Side-chain swaps in an antibody Fv against a DUF3168 domain-containing protein

Target, a DUF3168 domain-containing protein from Streptosporangiaceae: MTPLPSRPLVDALLASWRAAVPDTLKIHDAQASPDAEPPYAVAYFDTGMKSGFHRDLTNDGPNELRYQITSVGATRDQAAWVADKMAAAVLGTVATVSGRRVWPAIEEGSQPVRREDDGTALFFATAQYLTRSDPT

Starting Fv, with heavy (HC) and light (LC) chains each numbered sequentially: VH: EVQLVESGGGLVQPGGSLRLSCATSGYTFGFTSLHWMRQAPGKGLEWVAGIRVDRDKTSYADSVKGRFTISVDKSKNTLYLQMNSLRAEDTAVYYCARHILFPIIFGDGDYGVWGQGTLVTVSS VL: DIQMTQSPSSLSASVGDRVTITCRASQDIEDSLNWYQQKPGKAPKLLIYYADTLQSGVPSRFSGSGSGTDYTLTISSLQPEDFATYYCQQSGSLPLTFGAGTKVEIK

Predicted starting complex, target first:
């Protein structure tokens, strides 16, 4: 079984999620430098295997993509709202990638809303997901 | 791989000025902040200044506010610390460090990357 | 400002000992706590972030725990290379603040 390139799946996931959330909720790839005002979400994709200290979170076979969604708000309630919308989008949609079967996402963990003060007093929640895919 | 390399330290008289540089490589500016930390000889660590690059938001320790200016030149991938009105208590090794905003629980995107440090000595 | 009270300020231990260092924040920092190791003449090295998450390449004998205001770094079996100064640091609120450090010395 040939491994699926990560980029087409990442792009398809982002498109699927953006279609499933309100237009006012922007979803950013962490590698971009966006103009970001809350509410928003940030996606952190792990596109490769890591050292063994992450074995429980990185038990990757071929064609497994792990990622974190960080949901950001100006208040605790807004961050929670973003987290609810993102969980519904990630778990409730299945991306389409040409030549591949993509399985529904699995939540591997989540953390409650916490504060990060970078001078603007932001709140955030984090959740970790796994999306599997196979060649067709 | 992200690397941070400080330069520009040296000996300066009280009241003088100095500009520190931190060259970054392998770095993207999305959802990160860059910081200057310092350590006086034989003492602990102290935060000096930080910049959230995506929001152009700067912050300073009270001890340096009004005297120091943090900035980034994105075209050169370089963090700066302009230090004016230097005092003897500013004598320290200065480190630059990268903080990834919001904790990342897995992957290789969250690591505390520090430079090797550059020594600033403020003495008559 | 959030004050970080680290204890002990120093300790003496033998290779193989279990070592525990504590850090207390003056207010709830919601797990936004880092642990660093520093050897003389070197930059601090991140060991643990977000209270309990091990940085890549750090040996599994290091672990972090705690919540709220009380946090702990544990070295389960001290090795010769672990004799160093350790710092906690909160990263949840500006100004970022450090504990005063714990020097771990050979007994």

All structures and effects described here were computed, and none was confirmed by experiment.

Step 1. HC D54F/R55K changed CDR-H2 of the starting design, which served as the first template. HC D54 had grazed target P34, and HC R55 had formed a salt bridge with target E37. Should these swaps be adopted, the prediction was that the target would be held more weakly. HC K55 kept the bridge and bonded to the backbone of target A36, but HC F54 only brushed target P34 and Y40, while HC F106 lost its packing against target R66 and Q128. The new ring probably buried too little surface to repay that loss.

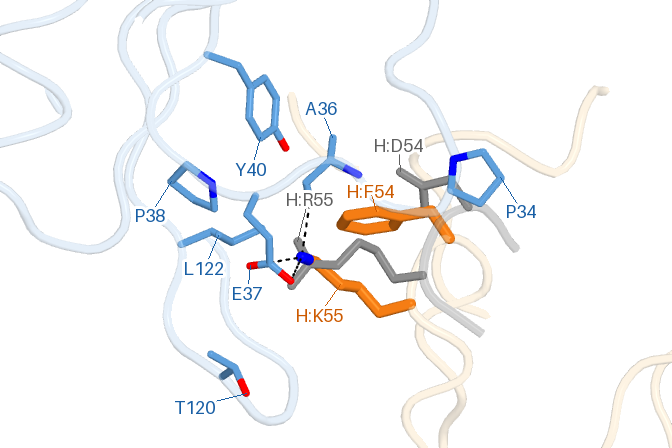
HC D54F/R55K beside target P34, A36, E37 and Y40, with old side chains gray, new ones orange and target residues blue. Here and below, any dashes link polar atoms that lie close in one sampled model; only those that persist from model to model count as bonds in the text.

Step 2. HC F29R/D54F replaced residues in light contact with target S33 and P34, respectively. This entry was a predicted regression from the template. The variant could not be placed reliably, so contacts offered no explanation. HC D54F had now featured in two setbacks, though never alone.

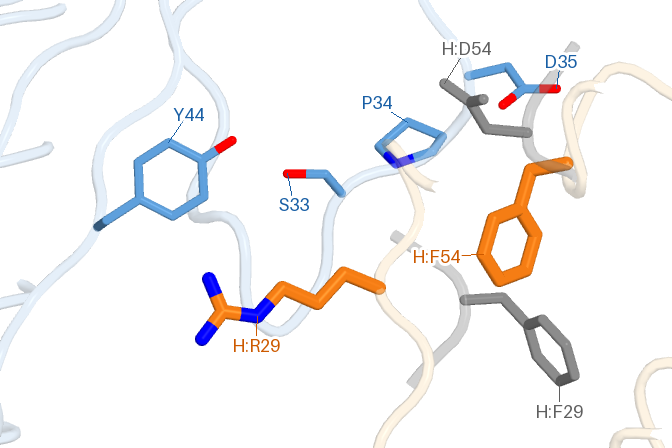
HC F29R/D54F with target S33, P34, D35 and Y44.

Step 3. LC Y50K/L54K put two lysines into CDR-L2, where LC Y50 had skimmed target R114 and LC L54 had made no lasting contact. Once this variant was considered, binding was expected to fall far below that of the template. No dependable pose emerged. A lysine near target R114 may have been repelled, but the two swaps were not separated.

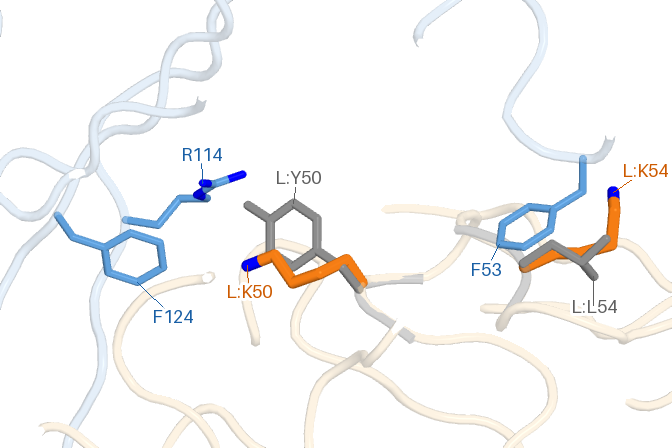
LC Y50K/L54K laid onto the template's pose, with target F53, R114 and F124.

Step 4. HC L101K/F102I altered CDR-H3. HC L101 had lightly touched target E116, while the ring of HC F102 had rested on target T70, V72, E116 and F124. The pair was expected to weaken binding. HC K101 gained a salt bridge to target E116, but HC I102 packed against target T126 instead, the Fv shifted, and HC F31 lost its hold on target H28, P34 and A36. A smaller, branched side chain apparently covered the target's strands less well than a flat ring.

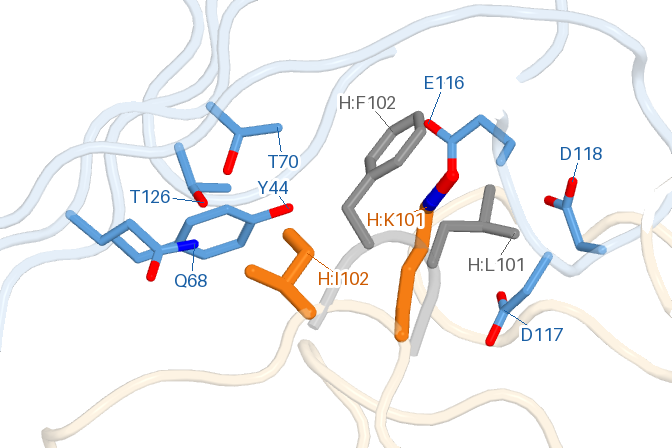
HC L101K/F102I with target T70, E116 and T126.

Step 5. HC I105P/D108S changed the same loop further along. HC I105 had packed against target Q128 and hydrogen-bonded through its backbone to target Q68, while HC D108 had lain near the like charge of target D46. For this binder, the swaps were predicted to hinder binding severely, and the starting design remained the template. The resulting pose was uncertain. Proline restricts the backbone and lacks an amide hydrogen, which may have outweighed any relief of charge repulsion.

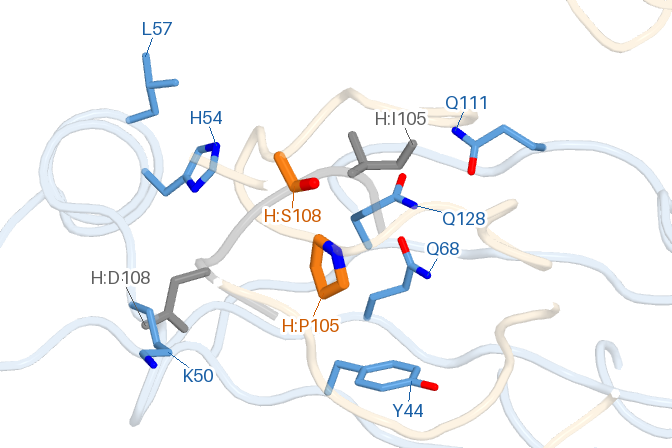
HC I105P/D108S with target Y44, Q68 and Q128.

Step 6. HC H99R replaced a residue at the base of CDR-H3 that had no regular partner on the target. With this swap adopted, the target was predicted to be held more tightly, and the variant became the template. HC R99 formed a salt bridge with target D117, packed against it and bonded to its backbone. HC Y111 also bonded to target D117 and HC R52 to target T120, while packing against target D118 passed from HC R52 and LC L94 to HC L101. Arginine's reach and positive charge evidently suited this acidic target loop.

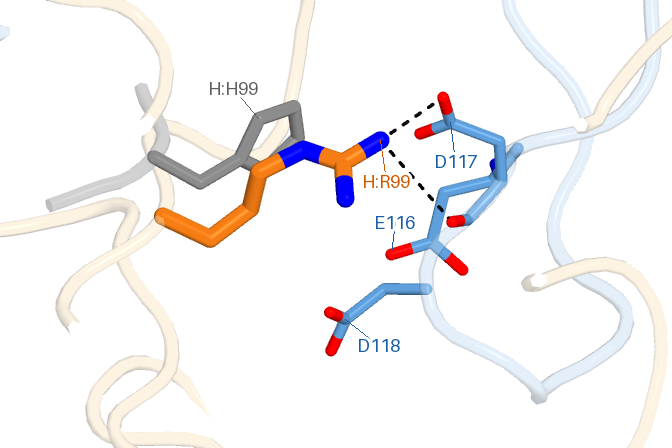
HC H99R with target E116, D117 and D118.

Step 7. HC Y27A/R55K trimmed a CDR-H1 tyrosine that had no consistent contact and replaced the arginine paired with target E37. The entry was computed as a regression from the template. HC A27 just reached target S51, and HC K55 lost the salt bridge. New contacts arose elsewhere, but HC S33 and H35 lost hydrogen bonds to target D118, and HC R52 its bridge to target E116. Lysine had kept the target E37 bridge in step 1, so the cost may have come from this wider rearrangement.

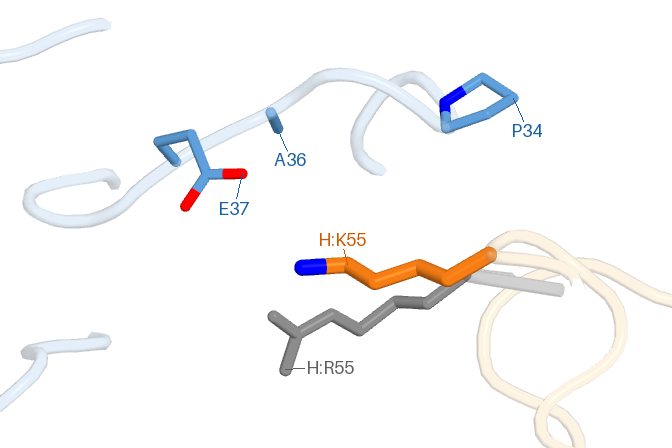
HC R55K with target P34, A36 and E37, the template laid onto the new pose.

Step 8. HC Y27K/F29Y changed two CDR-H1 aromatics, of which only HC F29 had a steady contact, with target A30. For this variant, binding was expected to decrease sharply relative to the template. The Fv moved, HC K27 settled against target M49, and HC Y29 found no stable partner. HC F31 lost its packing against target H28 and A36, suggesting that the loop had been drawn off its patch.

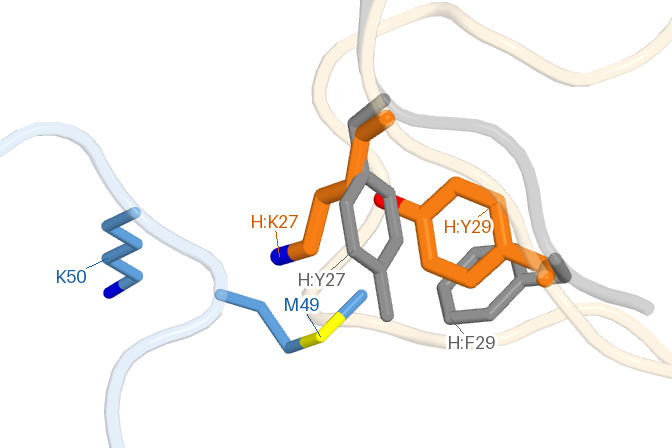
HC Y27K/F29Y with target M49 and K50, the template laid onto the new pose.

Step 9. HC F102Y/G109R added a hydroxyl to the ring lying on target T70, V72, E116 and F124, and replaced a glycine without steady contacts. The pair was expected to improve binding and joined HC H99R in the template. HC Y102 preserved the packing and added hydrogen bonds to target Y40 and E116, whereas HC R109 had no settled partner. Elsewhere, HC Y27 bonded to the backbone of target A30, and LC S91 to target D117. The hydroxyl, meeting polar groups at the rim of the patch, was the likelier contributor, though it was not tested alone.

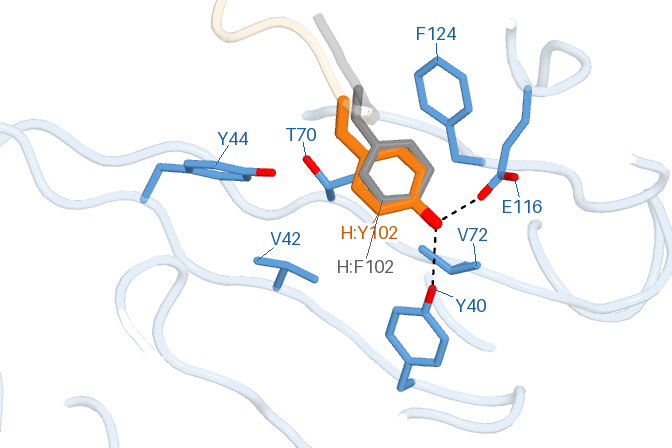
HC F102Y with target Y40, T70, V72, E116 and F124.

Step 10. HC R52S/F106L replaced the arginine bridging to target E116 and the ring lying against target D46, Y67, Q68 and Q128. In this binder, the swaps were modelled as greatly hindering binding. No trustworthy pose was obtained. Loss of the charge pair, of the broad aromatic surface, or of both could have been responsible.

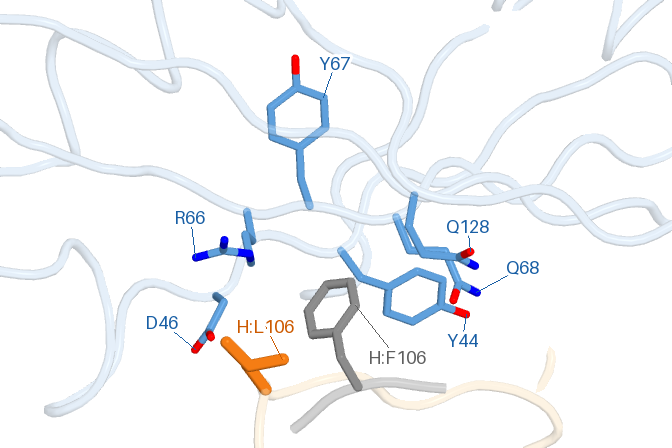
HC F106L laid onto the template's pose, with target D46, Y67, Q68 and Q128.

Step 11. HC Y27L/P103L placed leucine at two sites. HC Y27 had bonded to the backbone of target A30, while HC P103 had rested on target F124 and bonded through its own backbone to target Q68. Were these swaps adopted, the target was predicted to be held far more weakly. The variant's placement was unresolved. Leucine offers neither a side-chain hydrogen bond nor proline's rigidity, and either lack may have mattered.

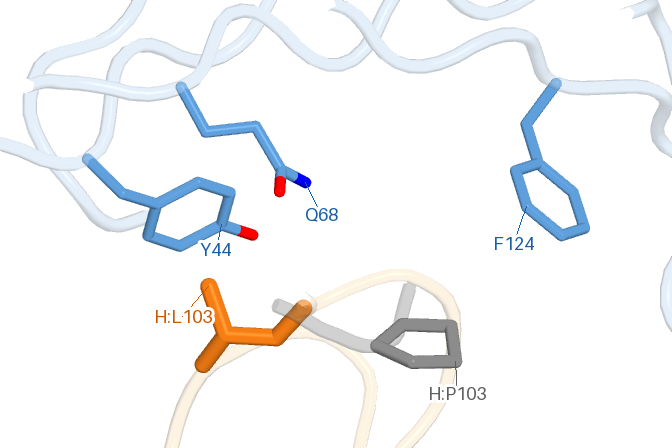
HC P103L with target Y44, Q68 and F124.

Step 12. HC Y102I alone replaced the tyrosine that had bonded to target Y40 and E116 and covered target T70, V72 and F124. This entry marked a large predicted regression from the template. HC I102 retained some packing but lost target V72 and the hydrogen bonds. As in step 4, the Fv shifted and HC F31 came away from target H28 and P34, so an aromatic at HC 102 appeared to help seat CDR-H1 as well.

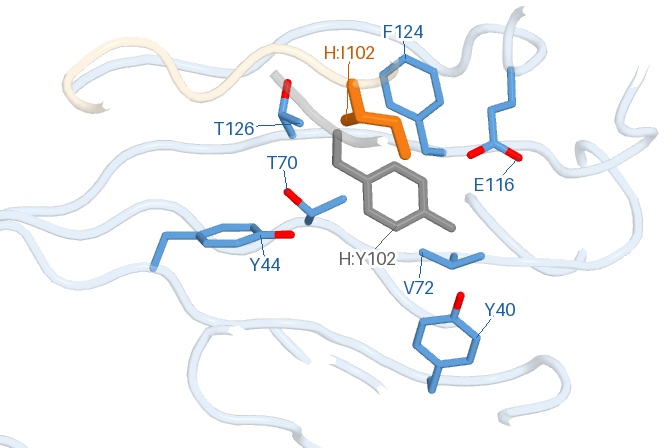
HC Y102I with target Y40, T70, V72, E116 and F124.

Step 13. HC Y102F/LC L94T removed the hydroxyl that had bonded to target Y40 and E116 and shortened a CDR-L3 leucine packed against target G119. Once both swaps were made, binding was expected to drop steeply relative to the template. HC F102 kept the ring's packing without the hydrogen bonds, and LC T94 only grazed target G119. This agreed with a role for the hydroxyl, although the lost leucine contact may have shared the cost.

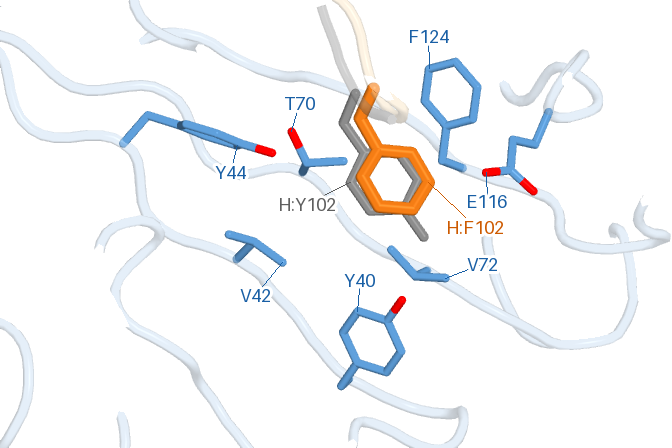
HC Y102F with target Y40, T70, V72, E116 and F124.

Step 14. HC Y27W/LC S91Q enlarged a residue in each chain. HC Y27 had bonded to the backbone of target A30, while LC S91 had bonded to and packed against target D117, with backbone-to-backbone bonds to target D118 and G119. The pair was expected to improve binding and was carried forward. HC W27 kept its bond and spread over target A30, Q31 and Y44, and HC G30 and F31 gained backbone bonds to target S33 and A30. LC Q91 held target D117 and D118 but not G119; HC H35 lost its bond to target D118, and LC Y50 its packing against target F124. The larger indole surface plausibly drove the gain, but neither swap was isolated.

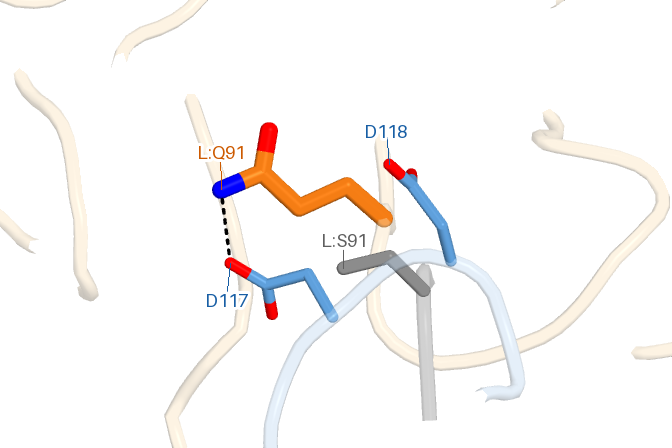
LC S91Q with target D117 and D118.

The best design overall carried HC Y27W/H99R/F102Y/G109R and LC S91Q. It was predicted to bind far better than the starting Fv, with a confidently modelled interface.

Final sequence: VH: EVQLVESGGGLVQPGGSLRLSCATSGWTFGFTSLHWMRQAPGKGLEWVAGIRVDRDKTSYADSVKGRFTISVDKSKNTLYLQMNSLRAEDTAVYYCARRILYPIIFGDRDYGVWGQGTLVTVSS VL: DIQMTQSPSSLSASVGDRVTITCRASQDIEDSLNWYQQKPGKAPKLLIYYADTLQSGVPSRFSGSGSGTDYTLTISSLQPEDFATYYCQQQGSLPLTFGAGTKVEIK

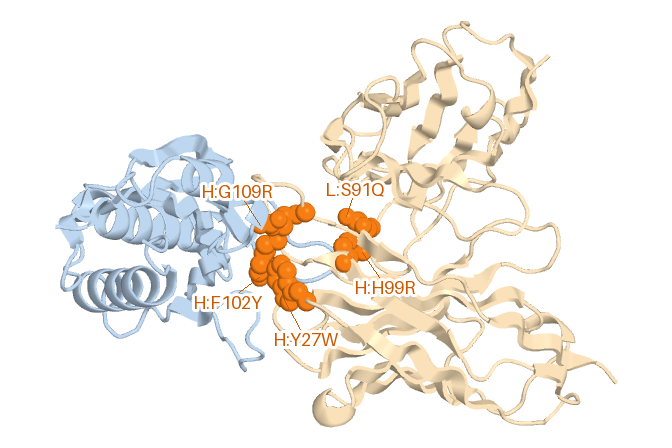
The whole final complex, with the target pale blue, the binder pale orange and side chains that differ from the start as orange spheres.

Taken together, the predictions favored aromatic side chains across the target's strands and adjoining loops. Tyrosine suited HC 102, where it covered target T70, V72 and F124 while bonding to target Y40 and E116. HC W27 and F31 covered the region around target A30, and HC F106 that around target Q68, which also engaged the backbone of HC P103 and I105. The acidic target loop from E116 to D118 favored positive charges and hydrogen-bond donors: arginine at HC 99, finally paired with target D118, arginine at HC 52, and polar residues such as HC S33 and LC Q91. HC R109 came to contact target Y44, although its own contribution remained unknown.

The predictions most clearly disfavored isoleucine at HC 102. On the weaker evidence of paired swaps, they also argued against moving proline into or out of HC 103 and 105, shrinking HC R52, HC F106 or LC L94, and putting lysines in CDR-L2. New salt bridges did not rescue variants in which HC F31 lost part of its packing.